# Design review: a nanobody against a Deefgea YceI family protein

The starting design is a nanobody (VHH) that sits against a YceI family protein from Deefgea mainly through CDR3, with CDR2 and CDR1 alongside. All structures and binding effects described here are computed predictions, not experimental measurements.

Target sequence: MMFRSLIAASLLLIGSHAIAAQSLNTAKSQLNFTFKQMNTPVDGNFKNFTAKINFNPAKPETAKAEIIVDLASIDVGGPDGNGEAKKKAWFDIASNPKATFTATSVKALGGGQFETKGKLMIKGVSHDVAGKMTAKTVGNDLLLEGSIPVLRLQYKIGDGVWADTGTVADEVIVKYKLLLTGKAD

Starting nanobody: QVQLQESGGGLVQAGGSLRLSCAASGRTISNYFVGWYRQAPGKEREFVATILRSGSADYADSVKGRFTISRDNAKNTVYLQMNSLKPEDTAVYYCAANLNPNVFTVKSTSLSGAYWGQGTQVTVSS

The two are predicted to dock like this:
Amino acid sequence: MMFRSLIAASLLLIGSHAIAAQSLNTAKSQLNFTFKQMNTPVDGNFKNFTAKINFNPAKPETAKAEIIVDLASIDVGGPDGNGEAKKKAWFDIASNPKATFTATSVKALGGGQFETKGKLMIKGVSHDVAGKMTAKTVGNDLLLEGSIPVLRLQYKIGDGVWADTGTVADEVIVKYKLLLTGKAD
Amino acid sequence: QVQLQESGGGLVQAGGSLRLSCAASGRTISNYFVGWYRQAPGKEREFVATILRSGSADYADSVKGRFTISRDNAKNTVYLQMNSLKPEDTAVYYCAANLNPNVFTVKSTSLSGAYWGQGTQVTVSS
């Protein structure tokens, strides 16, 4: 008489160890910008963007990031301004609906600070950009905050009569907050 | 407060010219976006031309090459030189000064906080 104690129920607990990829928490992330018009700050943001980011602060040289911005989601304070920003002289979203940032390098500066470099494409024109970023653990998440100076005229944003830098400054400061969930590779 | 007064409207034959003036009082307007707008009977108000602080100008496509906006800061006045006039240019012409412009709203016909003139009639006969 053999005791058959088969623990057959343990097979239902297999396979819960899939590692979640890092993903953007869109609801808690922001893509903002500011520039000067006749020495007065003008602020705006993009409400819709996606990101594919793999960033380990301990291995910044392995970082990968692609951010795609829906330019139709621009908000500069109201429907009239938002409509103008979408026109040919500005973003020309009928021909150029997206902007794309692709990271090319990330370098640690110490103290949770990083130098970021990448290629920014707007209106079919690509240029190198660089900025400073911090990475901070928030609960189980990673918060990236930083800024990137951008020269709008390199991308023909505000062309023709709007190229007058005495009225609208060339420099635009992009300020971002990106909350990443999950773990980097 | 800024008060704007348009003048120089009238009746003109097609192909003719008129020069509109927008005289400002109460404040110097040299640092503001100043524009011309028009409203034909039964139509919505539309943008015609604007002049930047630098003196650079932008125009609606329908008037480009025919109309010229200019500013005389010493006289606190903005002008619209209208050449090669067409019957389709018949409208009441308004000037407006935007004291705190967002660059993206300078062409808006619903500018909250702008000062508007009372308008001057331009009639182009065929």

Numbering runs sequentially along each chain and follows no antibody scheme.

In CDR3, Val103 and Phe104 share a largely hydrophobic patch around target Phe35 and Trp90, while Val106 rests on target Trp162 and Ser108 hydrogen-bonds to target Asp80. In CDR2, Leu52 and Asp58 lie against the helical segment carrying target Val161 and Trp162. Binder Phe33 and Arg53 both meet Met38 in a target loop. Each design is built on and compared with the baseline, the best design so far.

## The CDR3 tip and neighboring CDR2

V103N is expected to reduce affinity. Binder Val103 contacts target Phe35, Gln37, Trp90, Trp162 and Val168, and its backbone hydrogen-bonds to Gln37. The variant cannot be placed reliably, but a polar amide probably pays for shedding water among such nonpolar neighbors.

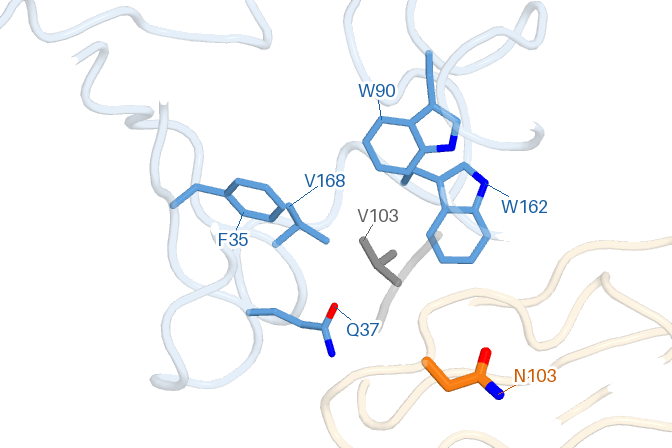
V103N laid onto the baseline pose, with the old side chain gray, the new one orange, and target Phe35, Gln37, Trp90, Trp162 and Val168 blue. The close-ups each come from a single predicted structure, whose polar contacts are dashed; the text counts only contacts that most of the models share.

With V103P, predicted affinity is lower. Proline is nonpolar, but it restricts the backbone and has no amide hydrogen. This could disturb both valine's fit and its backbone bond to target Gln37, although the new pose is uncertain.

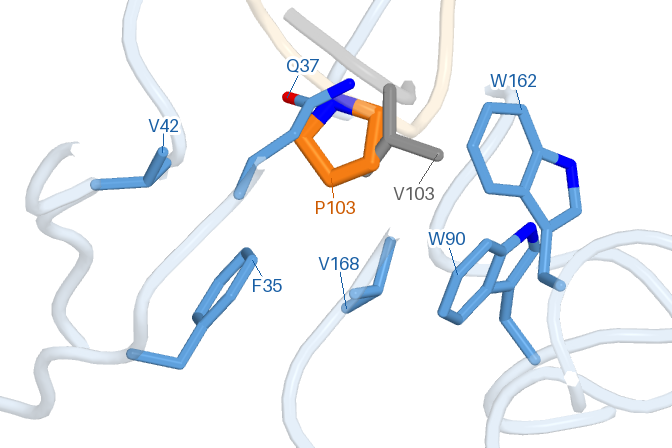
V103P among target Phe35, Gln37, Val42, Trp90, Trp162 and Val168.

L52Y+D58I is computed to be unfavorable. Both original CDR2 residues touch target Val161, and Leu52 also reaches target Trp162. The pair adds bulk and removes a charge, and without a dependable pose neither substitution can be singled out.

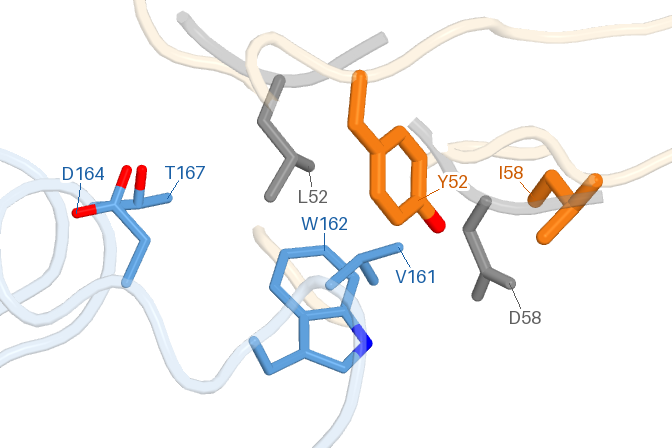
L52Y+D58I near target Val161, Trp162, Asp164 and Thr167.

Predicted affinity is lower for V103A+F104K. Binder Phe104 normally lies against target Phe35, Val76, Gly81, Glu84, Ala85 and Trp90. The new contacts are unresolved, but shrinking valine while replacing the adjacent ring with a charge likely weakens the hydrophobic center.

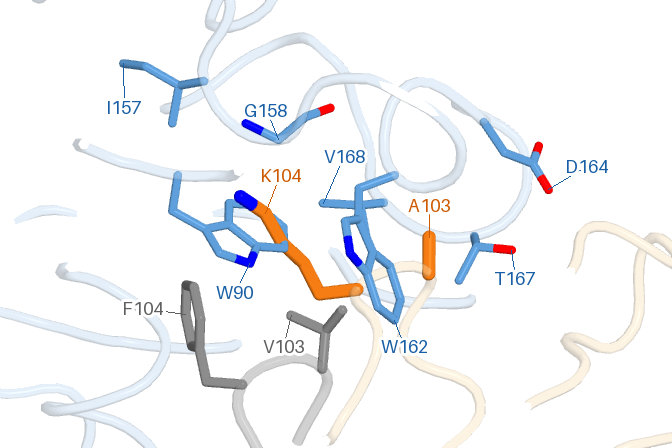
V103A+F104K laid onto the baseline pose, with target residues including Trp90, Trp162 and Val168.

L52I+V103W is expected to reduce affinity. Isoleucine shifts the branching beside target Val161 and Trp162, and tryptophan may be too large for the space valine fills. No clear binding mode emerges, and either substitution could be responsible.

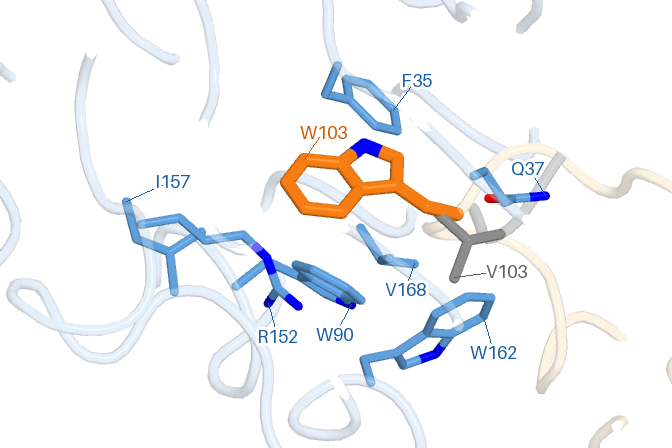
V103W with target residues including Phe35, Trp90, Trp162 and Val168.

## The rim of the site

R53Y+S108R is computed to be unfavorable. It replaces the arginine resting on target Met38 and the serine bonded to target Asp80. Arginine at 108 might seem a natural partner for aspartate, but no trustworthy pose supports that pairing.

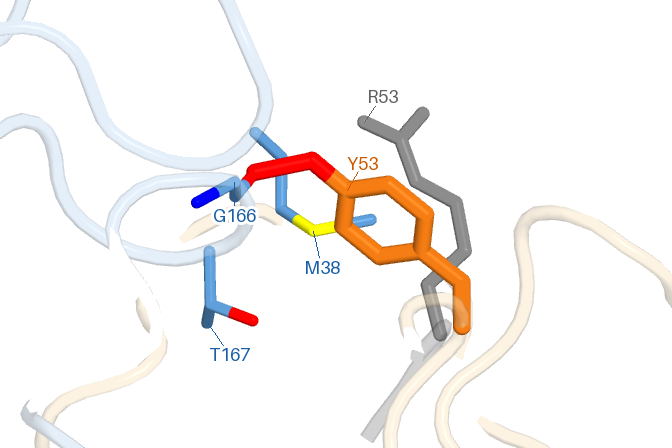
R53Y beside target Met38, Gly166 and Thr167.

For D58S, predicted affinity is lower. Binder Asp58 lies against target Val161, while serine's placement is uncertain. This single substitution suggests that the size or charge of the carboxylate matters here.

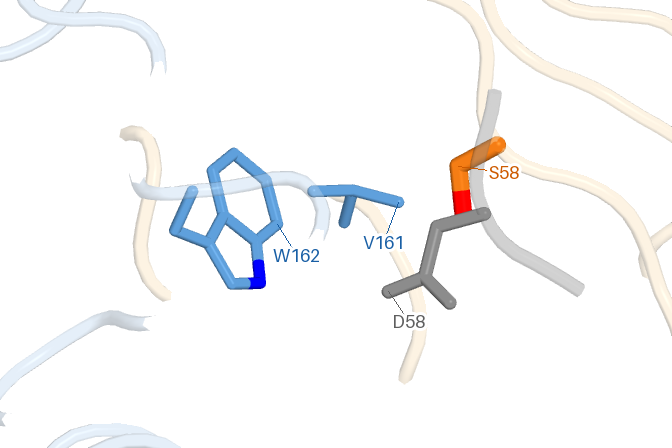
D58S beside target Val161 and Trp162.

S108K is expected to reduce affinity. Serine both touches and hydrogen-bonds to target Asp80, whereas the lysine variant has no settled pose. Together with the earlier arginine design, this suggests that a short polar group fits better than a long positive one.

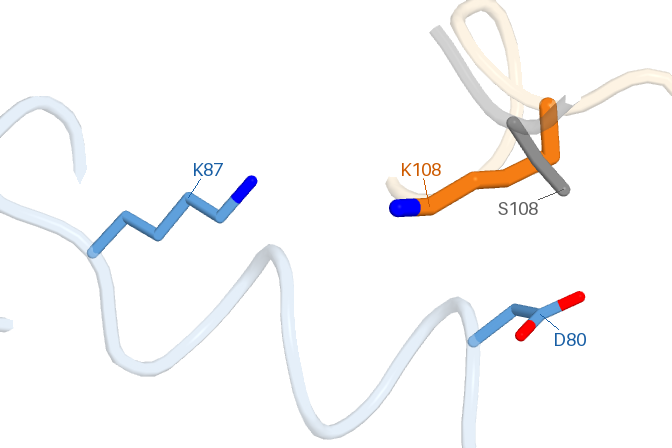
S108K with target Asp80 and Lys87.

## The CDR2 turn

A57W is computed to be unfavorable. Binder Ala57 only grazes target Val161, and no reliable contacts can be assigned to tryptophan. The large ring may disturb the turn, but the contacts do not explain the result.

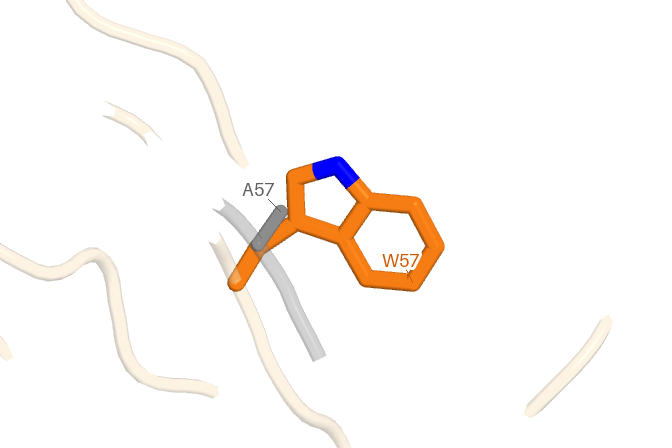
A57W, with no target residue close enough to be drawn.

With S56G, predicted affinity is higher. Binder Ser56 has no steady target contact, and glycine only brushes target Val161, but binder Asp58 gains a hydrogen bond to target Trp162. Glycine's backbone freedom may let the turn position that aspartate better. This design becomes the baseline.

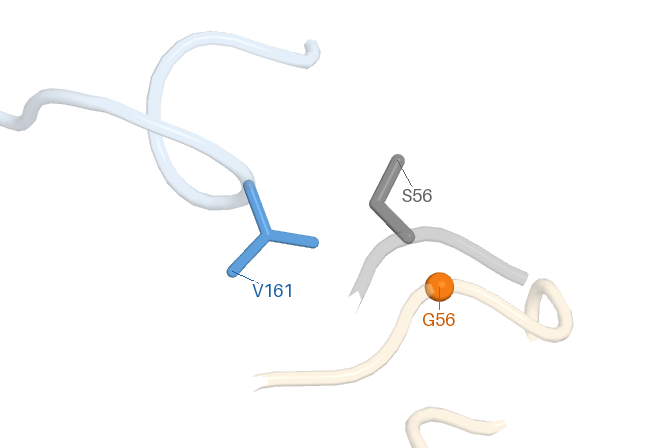
S56G near target Val161.

## Polar contacts and the flanking loops

K107N is expected to reduce affinity sharply. Binder Lys107, in CDR3, has only marginal contact with target Glu84, and the variant's pose is unclear. Lost charge attraction is plausible, though so light a contact does not explain the size of the effect.

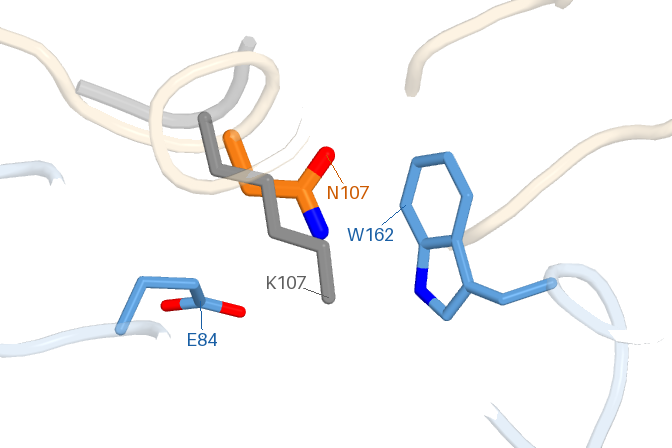
K107N with target Glu84 and Trp162.

Predicted affinity is lower with P101N+S110Y. In the baseline, the backbone of binder Pro101 hydrogen-bonds to target Gln37, and binder Ser110 bonds to target Asp80. A looser CDR3 or crowding by tyrosine could be the cause, but the pose is too uncertain to tell.

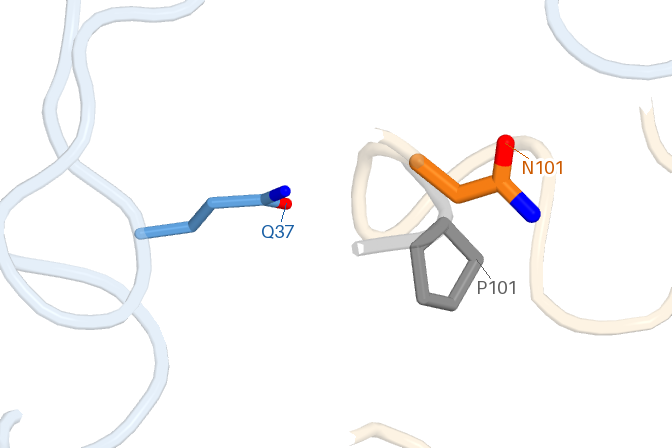
P101N beside target Gln37.

F33R+L52I is computed to be strongly unfavorable. Binder Phe33 covers target Met38, and Leu52 meets target Val161 and Trp162. The variant's contacts are undetermined. A charged side chain may suit methionine poorly, but L52I is never tested alone and could share the cost.

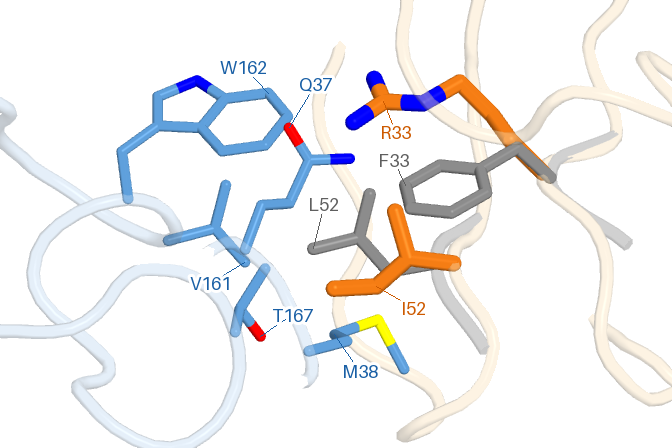
F33R+L52I laid onto the baseline pose, near target Gln37, Met38, Val161, Trp162 and Thr167.

For D58N, predicted affinity is much lower. Binder Asp58 now bonds to target Trp162 as well as touching Val161, while the asparagine variant cannot be positioned with confidence. The two residues are similar in size, so charge or hydrogen-bond acceptor strength probably matters, consistent with the serine and isoleucine designs.

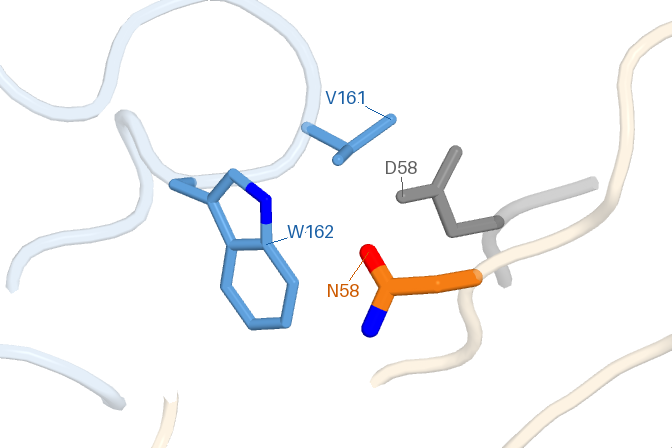
D58N beside target Val161 and Trp162.

T105L+S110N is expected to enhance affinity. Binder Thr105 scarcely reaches target Gly81, whereas leucine settles against target Asp80. Asn110 keeps only a faint contact with Asp80, giving up serine's hydrogen bond. Elsewhere, binder Asn100 gains a hydrogen bond to target Gln37, and Val103 stops packing against that residue. Better coverage of the target helix may outweigh the losses, though neither substitution is isolated. Both enter the baseline.

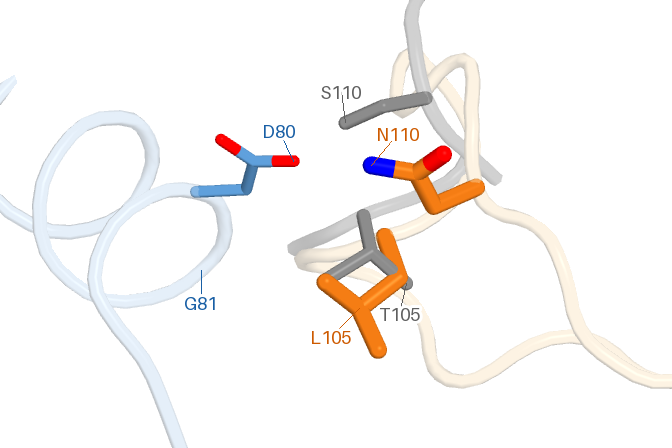
T105L+S110N beside target Asp80 and Gly81.

## CDR2 along target Val161 and Met38

G56A is computed to be highly unfavorable. Binder Gly56 hardly touches target Val161, and alanine yields no dependable pose. Since glycine is preferred to both serine and alanine, the turn probably needs a conformation or clearance that even a small side chain hinders.

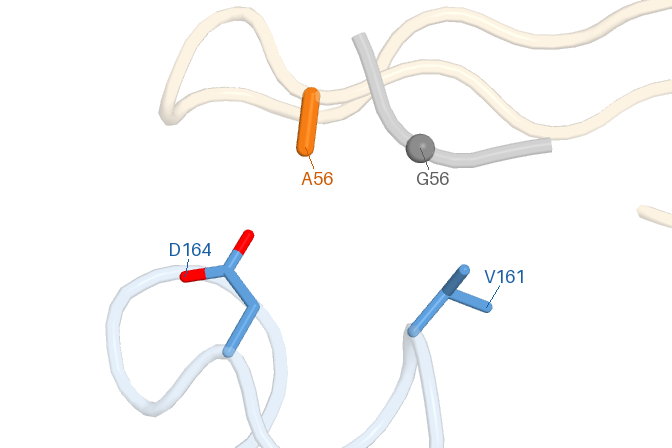
G56A near target Val161 and Asp164.

With L52F, predicted affinity is lower. The ring keeps leucine's contacts with target Val161 and Trp162 and adds Thr167. Binder Asn102 gains a hydrogen bond to the backbone of target Val76, but Asn100 loses its bond to target Gln37. The extra bulk may shift the nanobody, so that the added contacts bring no net benefit.

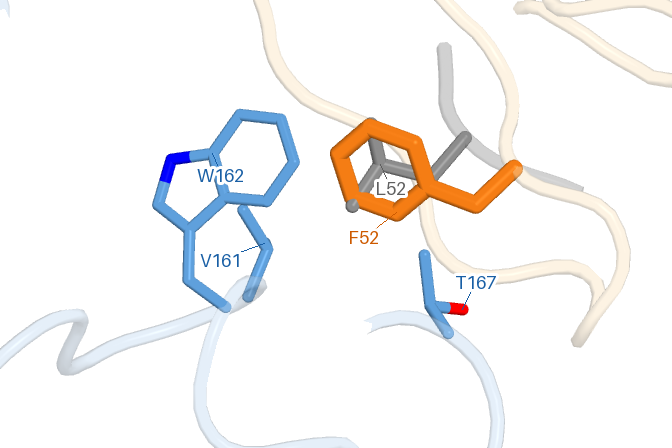
L52F against target Val161, Trp162 and Thr167.

R53P is expected to enhance affinity greatly. Proline rests on target Met38 as arginine does, and binder Leu52 gains contact with target Thr167. That modest change hardly accounts for so large an effect. Proline may hold CDR2 in a suitable shape while offering methionine a compact, uncharged surface. The substitution is carried forward.

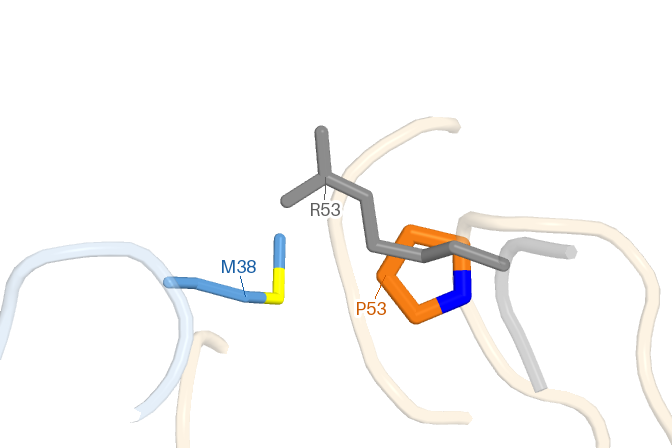
R53P against target Met38.

## The whole interface

The best design is R53P+S56G+T105L+S110N. Its predicted affinity is much higher than that of the starting design, and its interface is modelled with confidence.

Final nanobody: QVQLQESGGGLVQAGGSLRLSCAASGRTISNYFVGWYRQAPGKEREFVATILPSGGADYADSVKGRFTISRDNAKNTVYLQMNSLKPEDTAVYYCAANLNPNVFLVKSTNLSGAYWGQGTQVTVSS

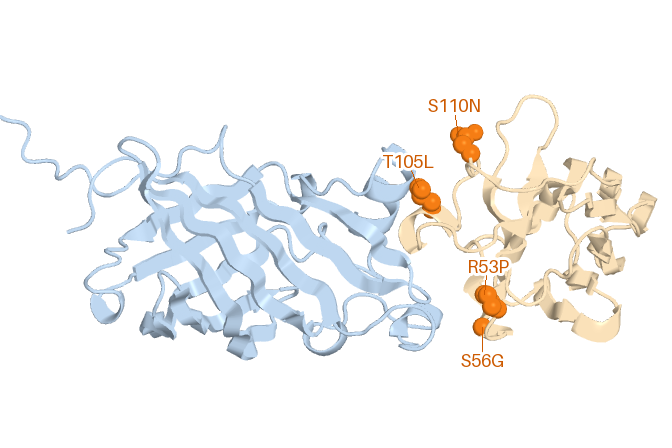
The final complex, with the target pale blue, the binder pale orange, and side chains that differ from the start as orange spheres.

The predictions favor a hydrophobic CDR3 center, with compact Val103 and aromatic Phe104 on the patch around target Phe35 and Trp90, and Val106 on target Trp162. Polar contacts surround it. Binder Asn100 hydrogen-bonds to target Gln37 and Thr40, and the backbones of Pro101 and Val103 also bond to Gln37. Along the target helix, small Ser108 bonds to Asp80, Lys107 forms a salt bridge with Glu84, and Leu105, favored jointly with Asn110, covers Asp80 and Gly81.

In the other binder loops, the preferred residues are nonpolar Phe33 and Pro53 on target Met38, medium-sized Leu52 on target Trp162 and Thr167, acidic Asp58 beside target Val161, and glycine at 56.

Single substitutions argue against asparagine or proline at binder position 103, a large ring at 52 or 57, a side chain at 56, loss of charge at 58 or 107, and a long cation at 108. Paired substitutions give weaker warnings against positive charge at 33 or 104 and against resizing Val103. Overall, the predictions favor keeping the hydrophobic center intact while adjusting the shape of CDR2 and the packing at the rim.